Target sequence, PhnG: MEDWMTGAADQMANEVAQRTTLLRICSEATDLELANALQALGDLPAMTEIRPPEVGLTMLRGRMGGDGPPFNLGEATVTRAAVRLGTGVTGMSYLLGRRPEAARTAARIDALGQLSAYRPLIDELLVQPVGNRLSSERLIERAEAASTKVDFFTLVRGEDQPP
Starting binder sequence: KKKVPLLPLNPPSQDGDILTGFVPVEDDDGDVDIYKVQLRVKNGKPTLLSIENIFDEDDDVDEDDVEVEKDDNGVIYVYI

Predicted starting complex, target first:
Amino acid sequence: MEDWMTGAADQMANEVAQRTTLLRICSEATDLELANALQALGDLPAMTEIRPPEVGLTMLRGRMGGDGPPFNLGEATVTRAAVRLGTGVTGMSYLLGRRPEAARTAARIDALGQLSAYRPLIDELLVQPVGNRLSSERLIERAEAASTKVDFFTLVRGEDQPP
Amino acid sequence: KKKVPLLPLNPPSQDGDILTGFVPVEDDDGDVDIYKVQLRVKNGKPTLLSIENIFDEDDDVDEDDVEVEKDDNGVIYVYI
């Protein structure tokens, strides 16, 4: 009971972990999964689009030997957005591909997922089903061997492969 | 400088792995810049590899002015 100061530090770590999980799930979700989850939430609080969805390019980068200078592996199309609730809470999205409506939806879900009133339902409607799908896909990929899938947020290539 | 917790999206599986995360920075007017940050975490110490403003690819962020640290609970903070 005793460590209320430790409890405050645990709270930040927990909040970071929870939000990171949601951002990761949104980046892996299909447009349909995002749209269905948002629709199922019902009536939503008002939101302002502080960064309307915008398509852009990002450079995929690697590093020689893990700690060498960066080098470009190519360009990828990304769509990103940010929204703000009336309370000041902001949500964001950063999605691979040209996906303006998905980016808008993901940013709204990220904002709502920071509210205790919405997070458990978002977990049920989106986080758990997408997480289950991803776990099933990894099991299939492992069984097929040799398949390589690059994580959009992972930039390490080649240097972390086992000998 | 603002002290902002990093939102890590690919937790490293091995010491020395590269971590990618987002650092949302809000100004007093409610505008948001979000930085995509890459770090190497080795022996519990994060080292900045790159930083990019996701809303303005031409923003020239001075990496020498960005500091990173990891606290005892595993939260990485970026000072920007």

The target is PhnG, a protein from Alphaproteobacteria that belongs to the carbon-phosphorus lyase system, which lets bacteria use phosphonates as a source of phosphorus. The binder is a single 80-residue chain. Every structure and every outcome described here is computed, not measured, so whether any of these designs really binds is unknown.

The site combines two surfaces. One is a helical stretch of the target that includes A9, M12, A13, V16, R19, T20, L23 and R24. The other is a group of strands with I50, R51, T58, R80, A81, A82, R84, T90, M92 and Y94. Greasy patches therefore sit among many arginines. The starting binder meets the helices with P5, L7, P8, L9, N73 and V75, and the strands with F22, V32, D33, I34, K36, I54 and F55. Some of its residues also reach the target's tail, around F153 to V156.

Each step below makes two substitutions in the working design, which changes only when a step improves on it.

The first step pairs F22L with P24M. In the binder, F22 lies against the target's M92, Y94 and F153, while P24 only grazes R19. Together the substitutions are predicted to leave binding about where it was, so the working design stays unchanged. L22 keeps M92 but loses Y94 and F153, and M24 gains T90 and M92. A plausible reading is that the longer, greasy methionine makes up for what the smaller leucine gives away.

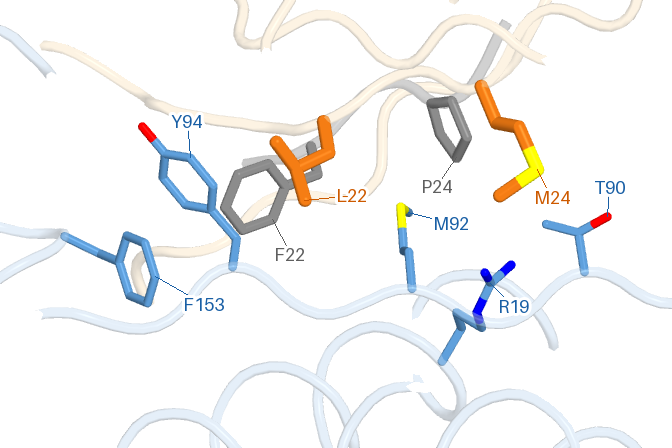
F22L and P24M in close-up, with the old side chains gray, the new ones orange, and target residues R19, T90, M92, Y94 and F153 blue. Only one of the repeated predictions is pictured each time, with dashes for its possible hydrogen bonds; the text counts only contacts that most of the models share.

The next step tries L49Q and Y77N. L49 has no steady contact with the target, and Y77 makes only slight contact with the target's M12. The pair is predicted to impair binding, and neither substitution is kept. Q49 and N77 both lack steady contacts, and the binder's V75 loses its hold on M12. The contacts explain little here. Both substitutions swap a largely greasy side chain for a polar one, which may cost the binder some of its own internal packing.

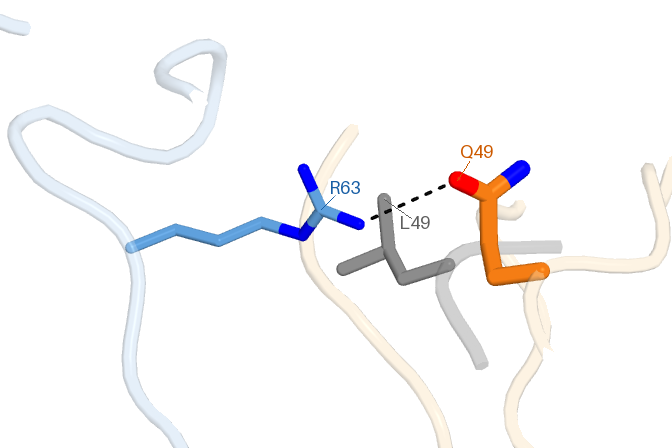
L49Q in close-up, with target residue R63.

P8T and I54A come next. P8 rests against the target's T20. I54 lies against R80 and Y94, and its backbone hydrogen-bonds to R80. The step is predicted to impair binding severely, and the working design stands. T8 only brushes T20 and R24. A54 keeps the backbone bond and Y94 but no longer covers R80. The binder also shifts, and P5 and L7 lose M12 and V16. Less greasy surface at two places may seat the binder less firmly, though the step can't say which substitution matters more.

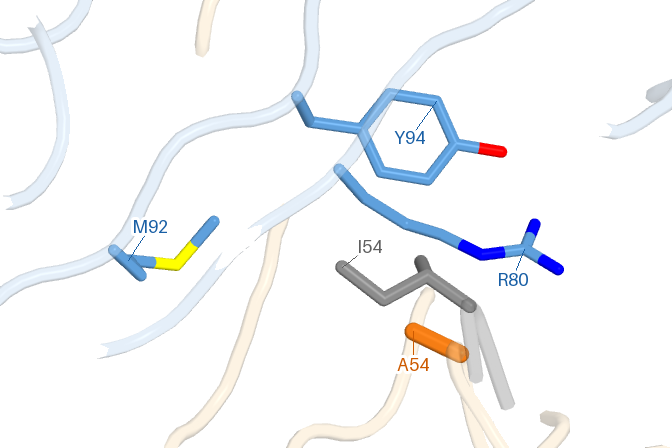
I54A in close-up, with target residues R80, M92 and Y94.

Now L6R is combined with E26D. L6 lightly touches the target's V16, and E26 lightly touches G88. Binding is predicted to be impaired by a large margin, and both substitutions are dropped. The model settles on no reliable placement for this variant, so there are no new contacts to interpret. L6R puts a positive charge where a greasy side chain was, on a target already rich in arginine, which may be unfavorable. E26D keeps its charge but shortens the side chain, and its share of the loss is unknown.

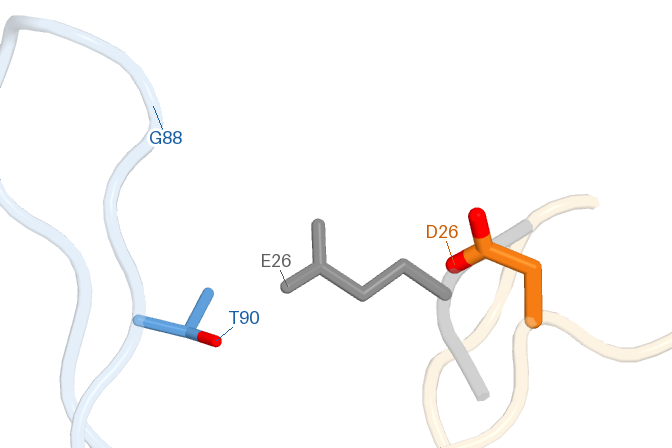
E26D laid onto the earlier design's pose, with target residues G88 and T90.

Q38F and I54W form the next step. Q38 lies against L155 in the target's tail, and I54 has the R80 and Y94 contacts already described. The result is again a large predicted impairment of binding, and the working design is retained. F38 loses L155 and barely meets R61. W54 keeps its backbone bond and spreads over R80, M92, S93 and Y94, while P5 gains V16 and the side chain of N73 hydrogen-bonds to the backbone of A9. More contacts accompany a worse outcome, so the list doesn't explain it. Strain from the added bulk is one possibility.

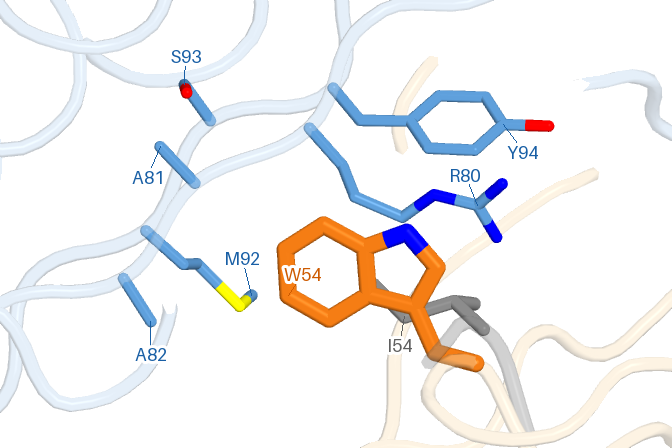
I54W in close-up, with target residues R80, A81, A82, M92, S93 and Y94.

N10L and F55W follow. N10 has no steady contact, whereas F55 covers the target's R51, R80, A81 and A82. The combination is predicted to impair binding strongly, so F55 and N10 remain. W55 still covers all four residues, L10 just reaches R24, and I54 no longer lies against R80. These small differences don't account for so large a drop. Tryptophan's extra size may fit poorly, but N10L can't be ruled out as the cause.

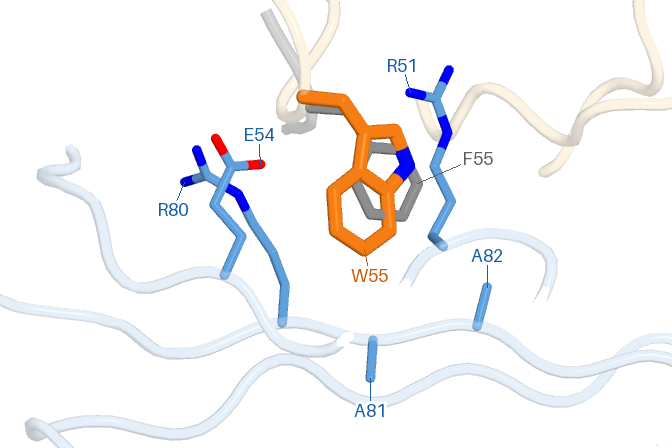
F55W in close-up, with target residues R51, E54, R80, A81 and A82.

The next pair is L9Y and Q38I. L9 contacts the target's T20, L23 and F153, and Q38 contacts L155. This step is predicted to impair binding greatly, and the working design doesn't change. The binder adopts a different pose, with Y9 against G131 and L134 and I38 only skimming L60 and L96. The bulkier, partly polar tyrosine may not suit the place leucine held, although Q38I changes at the same time.

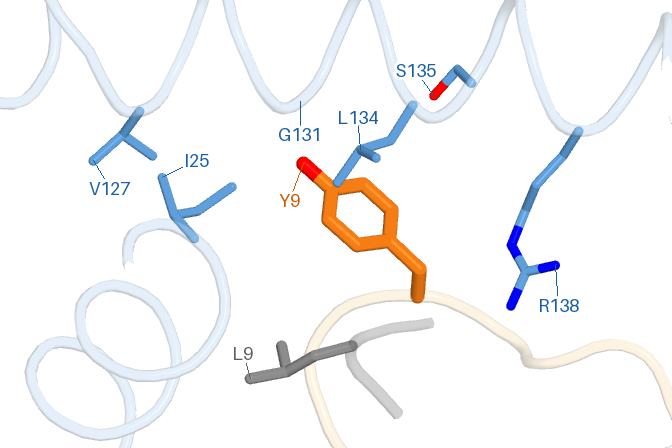
L9Y, with the old binder laid onto the new pose, and target residues I25, V127, G131, L134, S135 and R138.

L7I and I34V are modest changes in shape. L7 sits against V16, R19 and L23 on the target's helices, and I34 sits against M92 on its strands. Together they are predicted to improve binding, and both enter the working design. I7 keeps its three contacts and adds T20, while V34 keeps M92. P8 trades its packing against T20 for a backbone hydrogen bond to the same residue, and I54 stops covering R80. Both positions stay greasy, and the branched isoleucine may suit the helix slightly better, but the contacts don't settle which substitution helps.

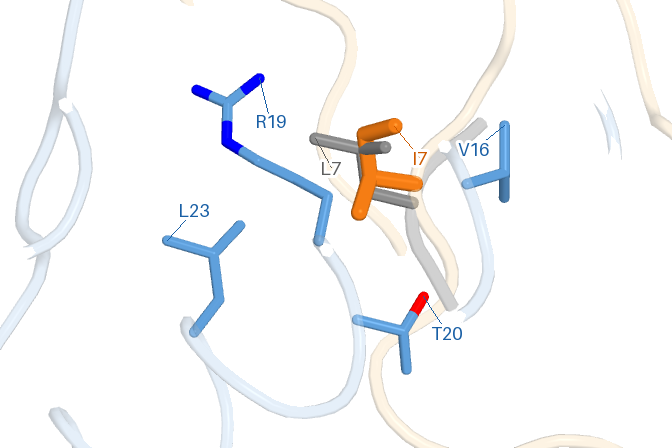
L7I in close-up, with target residues V16, R19, T20 and L23.

From this new working design, the next step makes P8L and V34W. P8 now touches the target's V16 and has its backbone bond to T20, and V34 touches M92. The pair is predicted to impair binding and is set aside. L8 keeps the backbone bond but not V16. W34 reaches I50, A82, T90 and M92, yet the binder shifts: V32 loses I50, N73 loses A9 and V75 loses M12, even as P5 gains V16 and K36 hydrogen-bonds to T58. The large tryptophan may win its own contacts at its neighbors' expense.

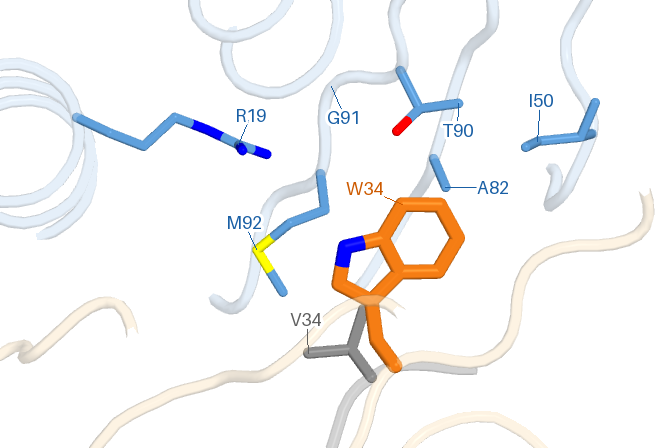
V34W in close-up, with target residues R19, I50, A82, T90, G91 and M92.

L9M and S50T are next. In the current pose, L9 offers the target only a backbone hydrogen bond to R24, and S50 has no steady contact. The step is predicted to improve binding, and both substitutions are carried forward. M9 keeps the backbone bond and now lies against L23 and R24. T50 still touches nothing steadily, and K36 gains a hydrogen bond to T58. Methionine's long, flexible, greasy side chain probably accounts for the added contact at position 9, though S50T hasn't been tested alone.

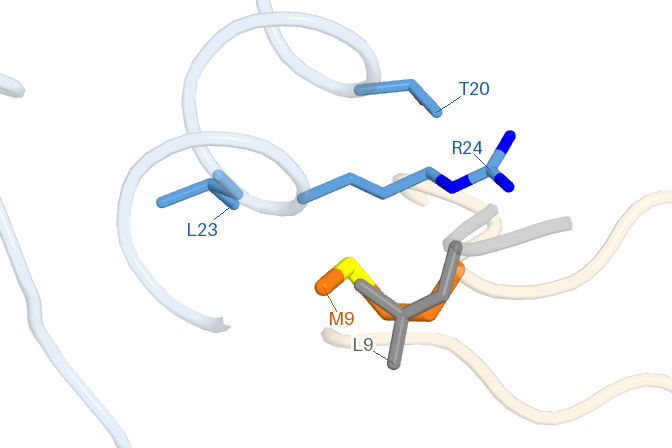
L9M in close-up, with target residues T20, L23 and R24.

I7Y and I18Y are tried on this updated design. I7 contacts the target's V16, R19 and T20, and I18 contacts R63. Predicted binding is essentially unchanged, so neither tyrosine is adopted. Y7 holds V16 and R19 but exchanges T20 for L23, and Y18 loses R63. P5 gains V16, P8 packs against T20 while its backbone bond moves to R24, and V75 loses M12. Tyrosine's large ring seems able to cover the helix much as isoleucine does.

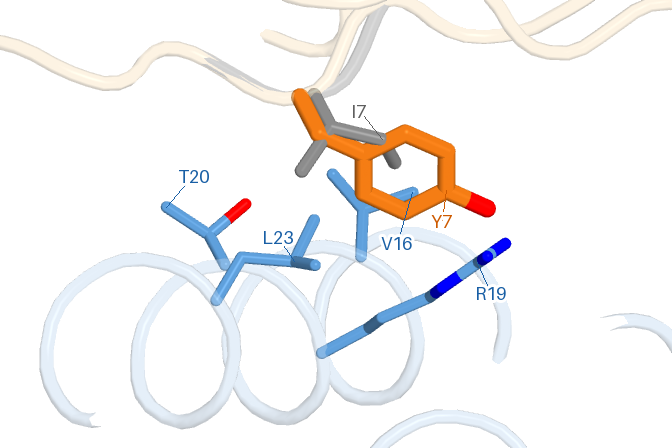
I7Y in close-up, with target residues V16, R19, T20 and L23.

The next step sets I7F beside D33W. I7 has the contacts just given, and D33 forms a salt bridge with the target's R51. Here too, binding is predicted to stay about level, and the working design is kept. F7 covers V16, R19 and L23, with the same changes around P5, P8 and V75 as in the tyrosine step. W33 gives up the salt bridge but lies against R51. An aromatic ring can stack well with arginine, which may offset the lost charge pairing.

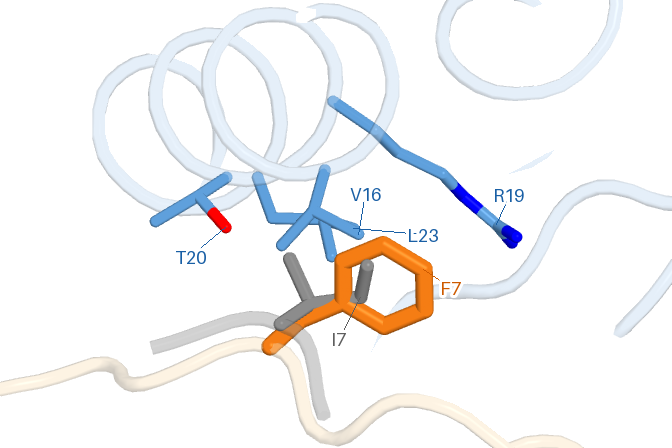
I7F in close-up, with target residues V16, R19, T20 and L23.

E26W and F55K come together now. E26 forms a salt bridge with the target's R84 in the working design, and F55 covers R51, R80, A81 and A82. The step is predicted to impair binding very heavily, and it is rejected. No placement can be trusted, so new contacts can't be read. The charges suggest a reason: E26W removes a negative partner for R84, and F55K brings a positive charge toward two arginines.

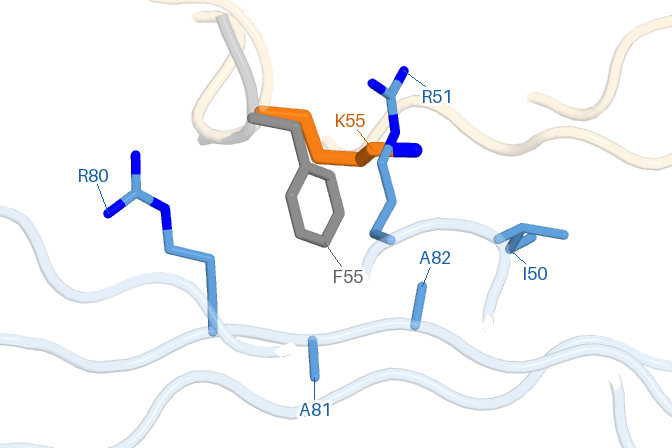
F55K laid onto the earlier design's pose, with target residues I50, R51, R80, A81 and A82.

M9F and I54F test aromatic rings at two contact positions. M9 lies against L23 and R24 with a backbone bond to R24. I54 lies against Y94 with a backbone bond to R80. The prediction is a severe impairment of binding, and M9 and I54 stay. F9 moves to L23, S27 and Y94, F54 covers R80 and Y94, and both backbone bonds vanish. The binder shifts, and V32 and P8 lose backbone bonds to R51 and T20. The rigid, bulky rings may push the backbone out of place.

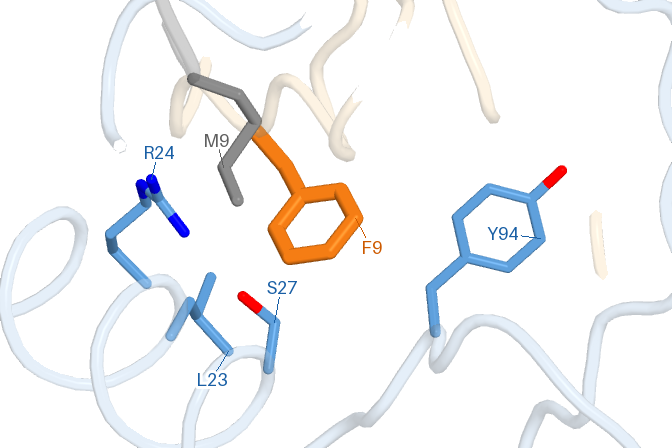
M9F in close-up, with target residues L23, R24, S27 and Y94.

M9R is paired with D71N. M9 has the contacts just described, and D71 has no steady contact with the target. The pair is predicted to impair binding drastically and isn't kept. Again, no dependable pose emerges. M9R would set a positive charge beside the target's R24, a likely source of repulsion, but D71N also removes a negative charge from the binder.

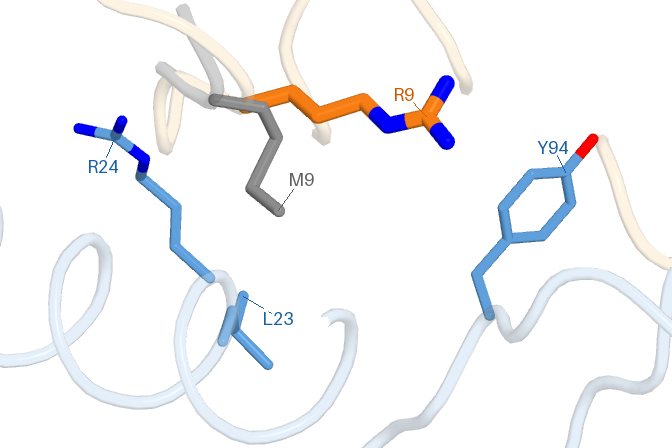
M9R laid onto the earlier design's pose, with target residues L23, R24 and Y94.

P8A and F55L shrink two side chains. P8 has its backbone bond to T20, and F55 covers R51, R80, A81 and A82. Together they are predicted to impair binding, so the working design holds. A8's backbone bonds to R24 instead. L55 gains a backbone bond to R51 but covers only R51 and A82. D33 loses its salt bridge, V32 its backbone bond to R51, and V75 its contact with M12, while P5 gains V16 and V32 gains T90. Leucine's smaller surface probably covers the arginines less well than phenylalanine's ring.

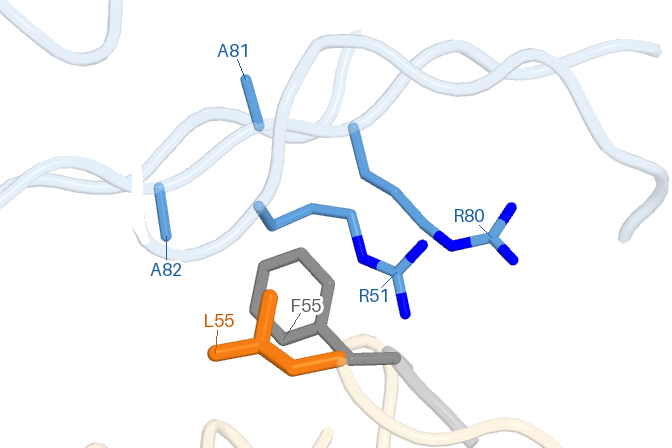
F55L in close-up, with target residues R51, R80, A81 and A82.

The best design overall is the starting binder with L7I, I34V, L9M and S50T, and it is predicted to bind better than the start.

Final binder sequence: KKKVPLIPMNPPSQDGDILTGFVPVEDDDGDVDVYKVQLRVKNGKPTLLTIENIFDEDDDVDEDDVEVEKDDNGVIYVYI

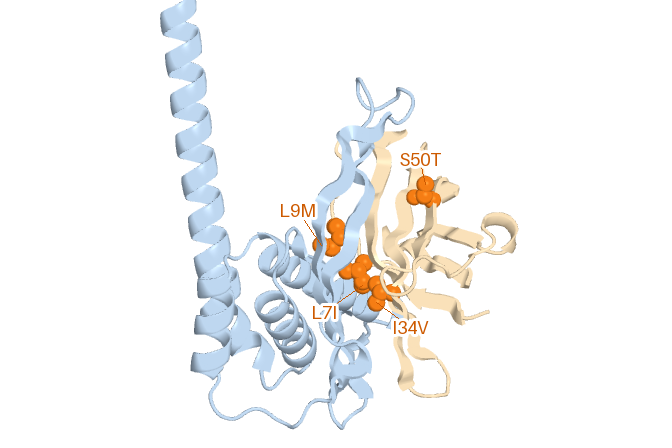
The whole final complex, with the target pale blue, the binder pale orange, and the side chains that differ from the start shown as orange spheres.

The predictions favor a binder that covers both the helices and the strands of this target with greasy side chains of fitting size, and answers its arginines with negative charge. Against the helices, position 7 needs a greasy side chain and tolerates several shapes, since isoleucine, tyrosine and phenylalanine come out about level. Position 9 is pickier: methionine does best, while tyrosine, phenylalanine and arginine all appear in steps with large losses. Proline is the safest choice at position 8, as threonine, leucine and alanine each accompany a loss.

Against the strands, F55 is best left alone, because tryptophan, lysine and leucine all coincide with worse predictions. The same holds for I54, where alanine, tryptophan and phenylalanine do. Valine serves at position 34, where tryptophan comes with a shifted pose. A glutamate at position 26 can pair with R84, and both replacements there fall in steps that fail badly. D33 pairs with R51, but that salt bridge seems replaceable, at least by tryptophan alongside I7F.

What to avoid, then, is added positive charge near the arginines, and bulk where a medium-sized side chain already fits. More contacts alone don't promise a better prediction. Because every step changes two residues, these lessons are leads, and single substitutions would be the way to test them.